Replacements in a nanobody against an actinomycete PH domain-containing protein

A histidine on a helix marks the site where this nanobody meets its target, a PH domain-containing protein from Actinomycetes. Next to that helix lie strands rich in arginine. All structures and binding outcomes here come from computation, and none has been measured.

Target sequence: MISWLRRALARLGGGVPLPEGFDGALDAEERVLASAASARGALVATNRGLWVPGESGARRIGWHLLNRAVWRDGVLVLTEAEEYRRVDGAVLLRDLPRRRFRLDRSGRLPDVVHARVTGSIKSTQYRELSVGGARFVRRRVPGVDGTVLQVRPDRETDEDALAEYAREVARRLEREEHGVG

Starting nanobody sequence: EVQLVESGGGVVQPGGSLRLSCAASGFTISSRPMYWYRQAAGIERELIASISPLGITTYVDSVKGRFTISRDNSENTMYLQMNSLRAEDTGLYYCAADKDGGFFDPDEKDFYYWGQGTLVTVSS

Modelled complex:
């Protein structure tokens, strides 16, 4: 399959111009939804995630791995999360340091980021434990059928106790998703 | 000062419809993302719908196809049209805006302006 040709045609046929100098390698079925230039390089929103400038060129953040975005006074501030521990049926997240991007002409990019981040959320719940607690968020993963159960523990939470509890939460949510009245 | 005031809640039969309103003051409703949350008894608030400054809407799966978020910028008011209501839709409905104009952070309730809520009861 000629994947670079498909990507070139999608860029040309998608109707949304890409910023000059964007060096991300879009997947064959990846569609550009919006883009904006920044001093450090382009931000490009697609159906698969948000491409941001990185040290080795453009890097894509899945919509399910953005925990917060703030658009104010021409600056987009992003909080990316990383999966740092996997338990049966769930993954634990922690926030990465915030990144800031001044956008000269933002166009639709902030609205698309909002819609995609918020639209990835299928449910949220907070659960208290004997020590601390955690936020449980079921997110749609771009490009696949299905969701992931993300767990964002409070700082003081006993993570081994949380791992046991998270397994129970994941099983309960699975029954609710597959249960019919 | 910023205020959000919900109205339009009430008692309705299953399958019925209601339209909620959220009147905003202290900011222009189209200047930041706006949200509807609901809270059933005994659980925390859950996000159900959002609308962006340019009018892009999102919905959680449990309400998609039945609820429609909209706004009237001339009245500085957001709406939630709720159709095909179910017993599970019973709860206190809140409108919300992020104080900084941010997008989604389920752990940071103090970042939001909130209304007082309007009660929707779907009797079965």
């Amino acid at each position: 399959m000629i994947s670079w040709l498909r990507r070139a045609l999608a860029r040309l046929g998608g109707g949304v111009p890409l910023p000059e100098g964007f060096d991300g390698a879009l997947d064959a079925e990846e569609r550009v939804l919006a883009s904006a230039a920044s001093a450090r390089g382009a931000l490009v929103a697609t159906n698969r995630g948000l491409w941001v400038p990185g040290e080795s060129g453009a890097r894509r953040i899945g919509w399910h791995l953005l925990n917060r975005a703030v658009w104010r006074d021409g600056v987009l501030v992003l909080t990316e999360a990383e999966e740092y521990r996997r338990v049966d049926g769930a993954v634990l997240l922690r926030d990465l340091p915030r990144r800031r991007f001044r956008l000269d002409r933002s166009g639709r990019l902030p609205d698309v980021v909002h819609a995609r981040v918020t639209g990835s959320i299928k449910s949220t719940q907070y659960r208290e434990l004997s020590v601390g607690g955690a936020r449980f968020v079921r997110r749609r993963v771009p490009g696949v059928d299905g969701t992931v159960l993300q767990v964002r523990p409070d700082r003081e939470t006993d993570e081994d106790a949380l791992a046991e509890y998270a397994r129970e939460v994941a099983r309960r949510l699975e029954r609710e998703e597959h249960g019919v009245g | 000062e910023v205020q959000l005031v919900e109205s339009g809640g009430g008692v309705v039969q299953p399958g019925g419809s209601l339209r909620l309103s959220c009147a905003a003051s202290g900011f222009t409703i189209s200047s930041r993302p706006m949200y509807w949350y609901r809270q059933a008894a005994g659980i925390e608030r859950e996000l159900i719908a959002s609308i962006s400054p340019l009018g892009i809407t999102t919905y959680v799966d449990s309400v998609k196809g039945r609820f429609t978020i909209s706004r009237d910028n001339s009245e500085n008011t957001m709406y939630l049209q709720m159709n095909s209501l179910r017993a599970e839709d019973t709860g206190l409905y809140y409108c919300a805006a992020d104080k900084d104009g941010g997008f989604f952070d389920p752990d940071e309730k103090d970042f939001y302006y909130w209304g007082q809520g309007t009660l929707v009861t779907v009797s079965s």

Residues are numbered sequentially along each chain, not by an antibody scheme. In the starting model, all three binding loops (CDR1, CDR2 and CDR3) touch the histidine, target His114, while CDR3 aspartates pair with target Arg68, Arg72, Arg135 and Arg152. Each trial makes a replacement in the reference, meaning the best nanobody so far, and is compared with it.

Trial 1. Is binding tighter, looser or the same with Asp107Trp? Result: Predicted to be tighter. This CDR3 aspartate forms salt bridges with target Arg135 and Arg152. Tryptophan gives them up, but lies against target Thr124, Arg135 and Val137 and hydrogen-bonds to Thr124. Covering this strand surface with a broad ring apparently outweighs the lost charge pairs and a few neighboring CDR3 contacts. The variant becomes the reference.

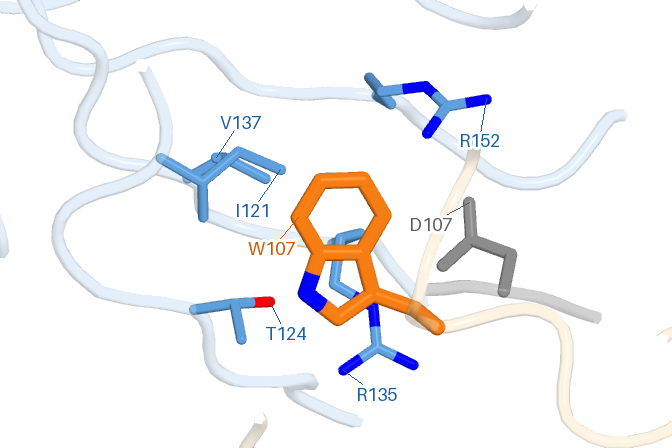
Asp107Trp, with the old binder laid onto the new pose, shows the old side chain in gray, the new in orange, and target Thr124, Arg135, Val137 and Arg152 in blue. The close-ups each come from a single predicted structure, whose polar contacts are dashed; the text counts only contacts that most of the models share.

Trial 2. Does Asp105Ser disrupt association with the target? Result: Yes, the modelled association is weakened. In CDR3, Asp105 pairs with target Arg152, whereas serine hydrogen-bonds to the backbone of target Asn67 and touches Arg68. Binder Glu108 takes over the bridge to Arg152, but the new arrangement seems not to repay the loss. Asp105 stays.

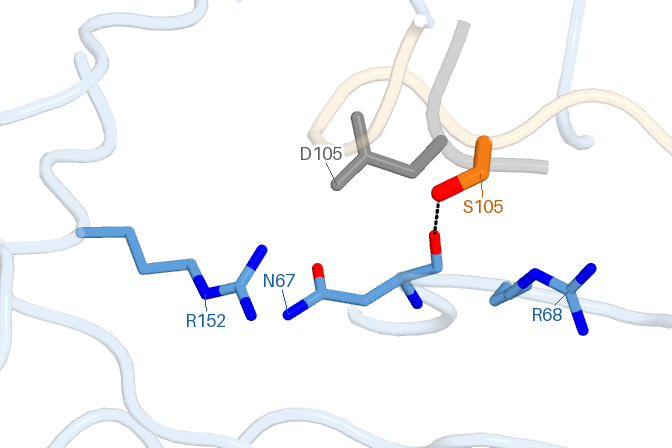
Asp105Ser is shown with target Asn67, Arg68 and Arg152.

Trial 3. What is the expected outcome of Phe103Asp? Result: Probably diminished binding. This CDR3 phenylalanine rests against target Ala69, Val113 and His114 and shares a backbone hydrogen bond with Ala69. Aspartate trades these for a salt bridge with target Arg68 and contact with Val70. A small charged group is likely a poor substitute for a ring on this largely nonpolar patch, and the reference stands.

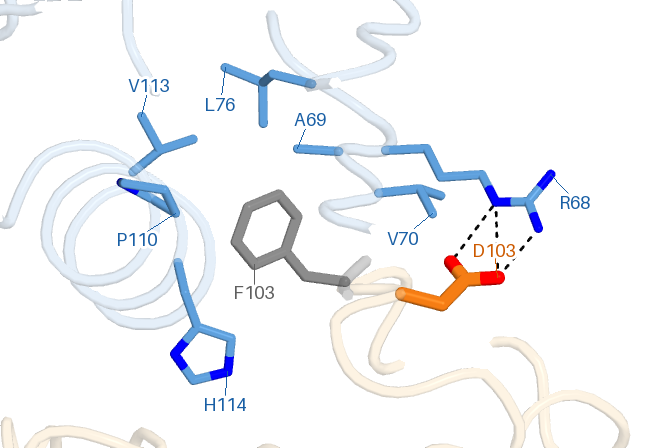
Phe103Asp is shown with target Arg68, Ala69, Val70, Val113 and His114.

Trial 4. Does Phe104Trp make binding tighter, looser or no different? Result: About the same, by prediction. In this reference, CDR3 residue Phe104 only grazes target Asn67 and Arg68, and tryptophan likewise just brushes Arg68. The larger ring seems to find little extra surface, and contacts gained elsewhere with target Thr118 and Lys122 bring no clear benefit. Phe104 is retained.

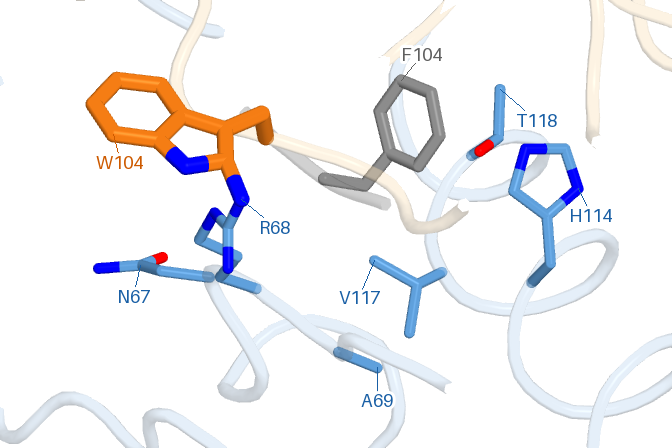
Phe104Trp appears with target Asn67, Arg68, His114 and Thr118.

Trial 5. Is association disrupted by Gly102Ile? Result: No, it is predicted to be promoted. Glycine at this CDR3 position hardly engages the target. Isoleucine fits against target Trp71, Pro110 and His114, and its backbone hydrogen-bonds to that of Trp71. The branched hydrophobic side chain plausibly fills space between strand and helix while steadying the loop. In the framework, binder Asp61 switches its salt bridge from target Lys122 to Arg138. Ile102 is carried forward.

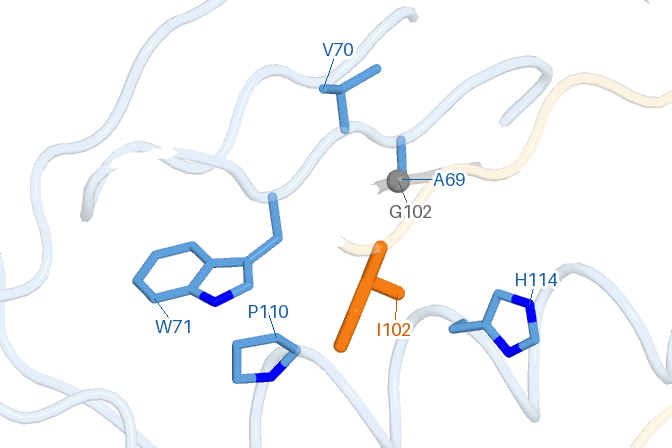
Gly102Ile appears with target Val70, Trp71, Pro110 and His114.

Trial 6. How is Pro53Arg expected to affect binding? Result: It probably improves it. This CDR2 proline scarcely reaches target Asp111, while arginine forms a salt bridge with it. Binder Ser52 and Leu54 lose their hydrogen bonds to that aspartate, so the charge pair appears to be the better way to engage this acidic spot on a mostly basic site. Arg53 joins the reference.

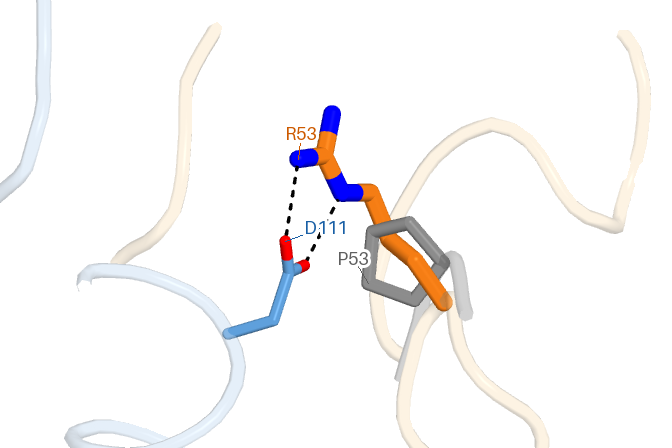
Pro53Arg is shown with target Asp111.

Trial 7. What is the verdict on Asp100Ser: tighter, looser or the same? Result: Computed binding is about the same. Although this CDR3 aspartate pairs with target Arg72 in the starting model, it now only skims that residue, as does serine. There seems to be little interaction left to lose, and the reference is unchanged.

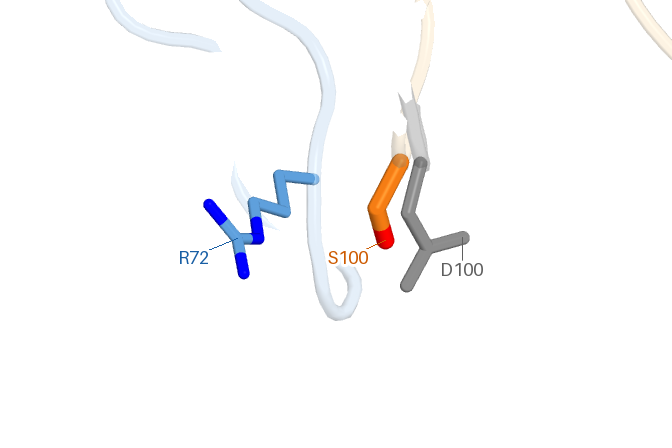
Asp100Ser is shown with target Arg72.

Trial 8. Does Pro33Leu disrupt association? Result: Yes, severely in the prediction. Both proline and leucine at this CDR1 position lean on target His114. Elsewhere, CDR2 gains contacts with the helix, but binder Asp61 loses its backbone hydrogen bond to target Lys122, and binder Asp105 and Pro106 let go of target Arg68 and Ile121, respectively. Proline's compact, rigid ring may help seat the whole interface, and it stays.

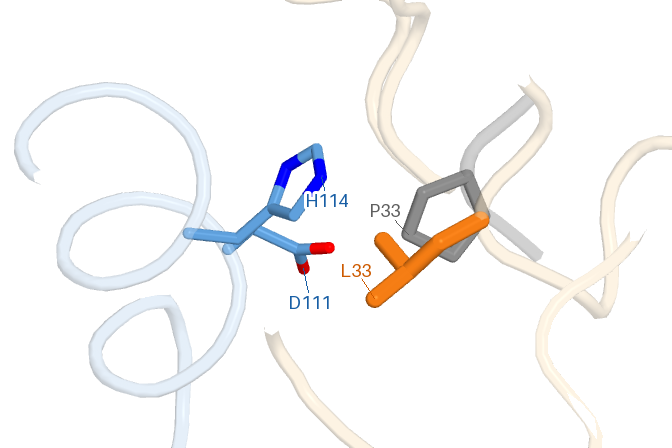
Pro33Leu appears with target Asp111 and His114.

Trial 9. What outcome is expected from Asp98Tyr? Result: Probably weaker binding. This CDR3 aspartate makes only a glancing contact with target His114, and tyrosine finds no lasting partner on the target. Binder Phe111 loses contact with target Val70, while binder Asp100 and Phe104 gain contacts. These changes do not clearly explain the decline. Asp98 is kept.

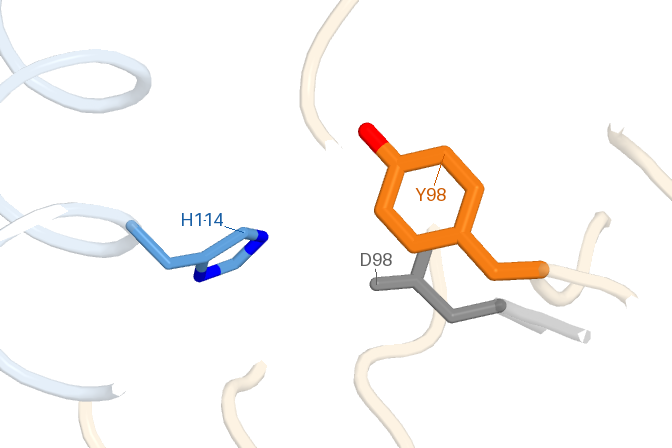
Asp98Tyr is shown with target His114.

Trial 10. Is binding tighter, looser or the same with Ile102Asp? Result: Predicted to be far looser. Aspartate preserves the backbone hydrogen bond and packing with target Trp71, but loses Pro110 and His114 and brings a negative charge close to target Asp111. Lost hydrophobic contact and repulsion probably add up to a cost that the backbone bond cannot cover. Ile102 remains.

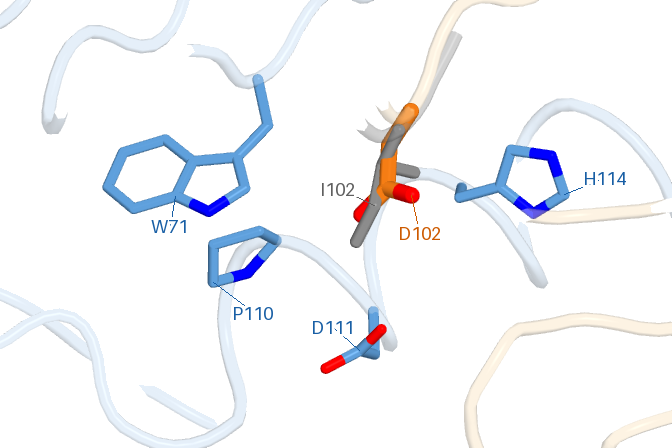
Ile102Asp appears with target Trp71, Pro110, Asp111 and His114.

Trial 11. Does Pro33Tyr interfere with association? Result: Yes, the modelled association is badly disrupted. Tyrosine still touches target His114 and adds a hydrogen bond to Asp111, but the nanobody shifts position. Binder Ile102 loses its hold on target Trp71, and binder Asp61 its backbone bond to target Lys122. As with leucine, a larger residue here seems to gain contacts at the helix at the expense of anchors elsewhere. Pro33 is retained.

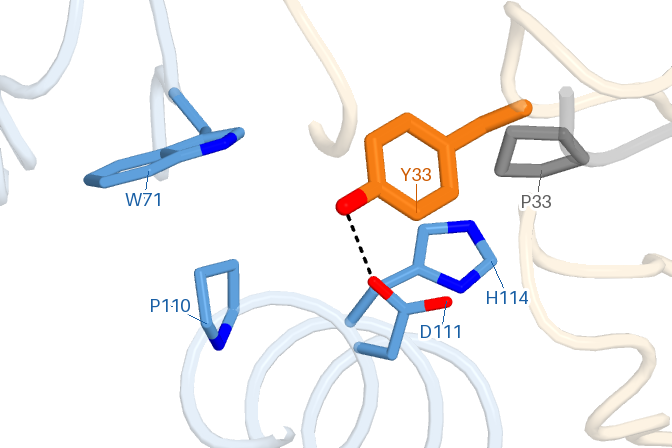
Pro33Tyr is shown with target Trp71, Pro110, Asp111 and His114.

Trial 12. What is the expected effect of Leu54Arg? Result: Probably unchanged binding. This CDR2 leucine rests on target Asp111. Arginine adds a salt bridge to it but also lies against the positively charged target Arg108, so attraction and repulsion may roughly cancel. The reference keeps Leu54.

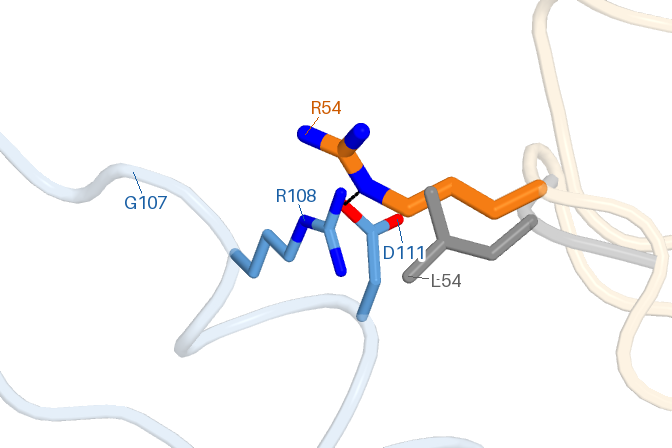
Leu54Arg appears with target Gly107, Arg108 and Asp111.

Trial 13. Does Phe103His tighten binding, loosen it or leave it alone? Result: Predicted binding is much the same. In the current reference, Phe103 lies against target Val70 and Arg72. Histidine keeps the Val70 contact and hydrogen-bonds through its backbone to target His114. Set beside the earlier aspartate, this suggests that a ring suits the position even if it is somewhat polar. The replacement is not adopted.

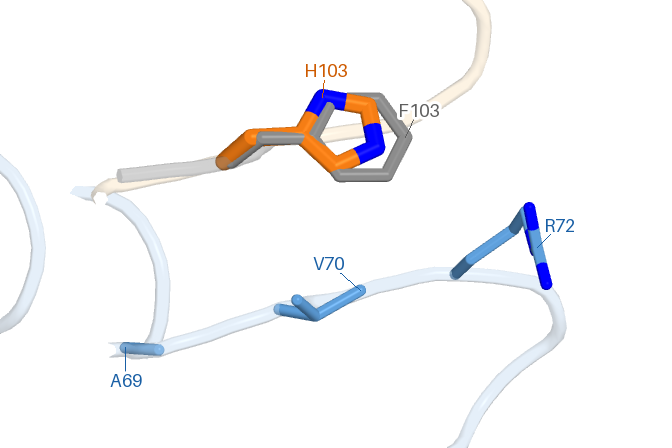
Phe103His is shown with target Ala69, Val70 and Arg72.

Trial 14. Is association disrupted by Phe104Leu? Result: Yes, it is computed to be weaker. Phe104 now sits against target Val117, Thr118 and Ile121, with a backbone hydrogen bond to Ala69. Leucine touches target Ala69, His114, Val117 and Thr118 but loses both that bond and Ile121. Since tryptophan is tolerated in an earlier reference, aromatic shape or reach may matter more than hydrophobicity alone. Phe104 stays.

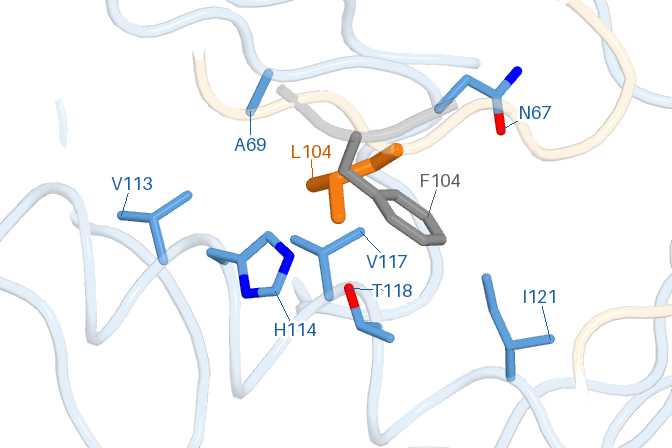
Phe104Leu appears with target Ala69, His114, Val117, Thr118 and Ile121.

Trial 15. What is Asp100Arg expected to do to binding? Result: Probably very little. Where aspartate hardly meets target Arg72, arginine lies alongside it and makes a hydrogen bond through its own backbone. The nearness of two positive charges may offset the added contact. The reference stays as it is.

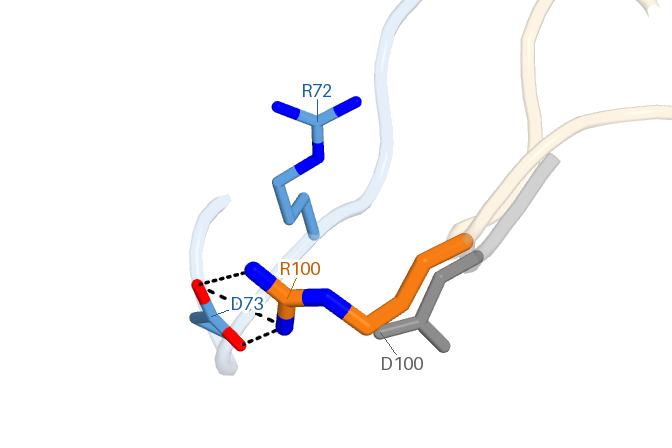
Asp100Arg is shown with target Arg72 and Asp73.

Trial 16. What is the verdict on Ile102Ser: tighter, looser or the same? Result: Looser, as modelled. Serine only brushes target Val70 and Trp71, giving up isoleucine's backbone bond and its fit against Trp71, Pro110 and His114. Binder Phe103 picks up contacts with target Ala69 and Trp71. The penalty is smaller than with aspartate, perhaps because serine brings no charge toward target Asp111. Ile102 is kept.

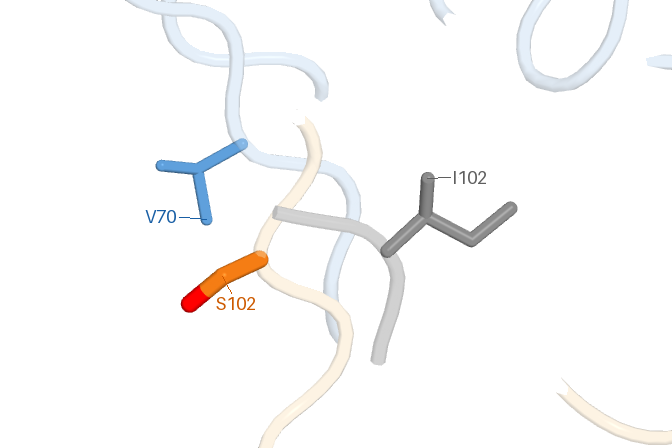
Ile102Ser is shown with target Val70, the old binder laid onto the new pose.

Trial 17. Does Leu54Ser disrupt association? Result: No, it is predicted to be essentially unaffected. Serine loses leucine's contact with target Asp111 and forms no stable one in its place. With arginine also tolerated, this side chain appears to contribute little. The reference is unchanged.

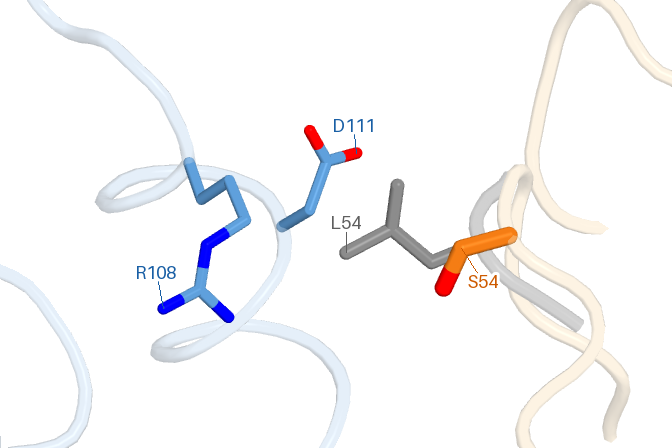
Leu54Ser appears with target Arg108 and Asp111.

The best design overall is Pro53Arg + Gly102Ile + Asp107Trp. It is predicted to bind far better than the starting nanobody, and its interface is modelled with confidence.

Final nanobody sequence: EVQLVESGGGVVQPGGSLRLSCAASGFTISSRPMYWYRQAAGIERELIASISRLGITTYVDSVKGRFTISRDNSENTMYLQMNSLRAEDTGLYYCAADKDGIFFDPWEKDFYYWGQGTLVTVSS

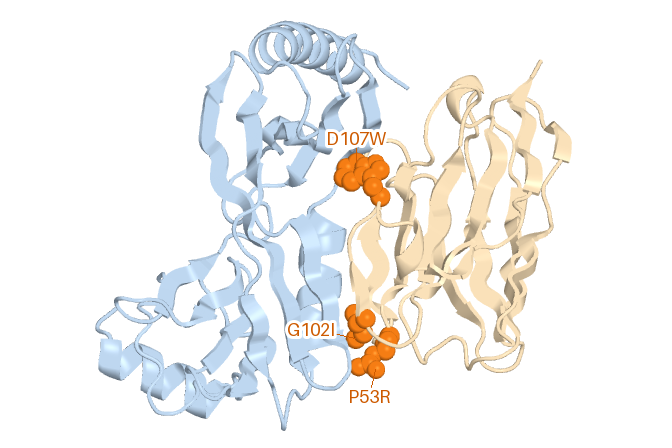
The final complex shows the target in pale blue and the binder in pale orange, with the side chains from Pro53Arg + Gly102Ile + Asp107Trp as orange spheres.

What does this target want from a binder? Despite the site's many arginines, the predictions favor a CDR3 that supplies hydrophobic packing and backbone hydrogen bonds. They favor isoleucine at binder position 102, against target Trp71, Pro110 and His114, and tryptophan at 107, across target Thr124, Arg135 and Val137. A ring suits binder position 103, as does an aromatic side chain at 104, beside target Val117, Thr118 and Ile121.

Outside CDR3, the predictions favor arginine at binder position 53, paired with target Asp111, and proline at 33, against target His114, in a pose that keeps binder Asp61 bonded to the backbone of target Lys122. Binder positions 54 and 100 accept either serine or arginine, while the aspartates at 98 and 105 fare better than the one alternative tried at each.

The largest predicted penalties come from bulk at binder position 33 and negative charge at 102. Serine at 102, aspartate at 103 and leucine at 104 are also disfavored. In these models, a new salt bridge or hydrogen bond has to be weighed against the packing and backbone pairing it displaces.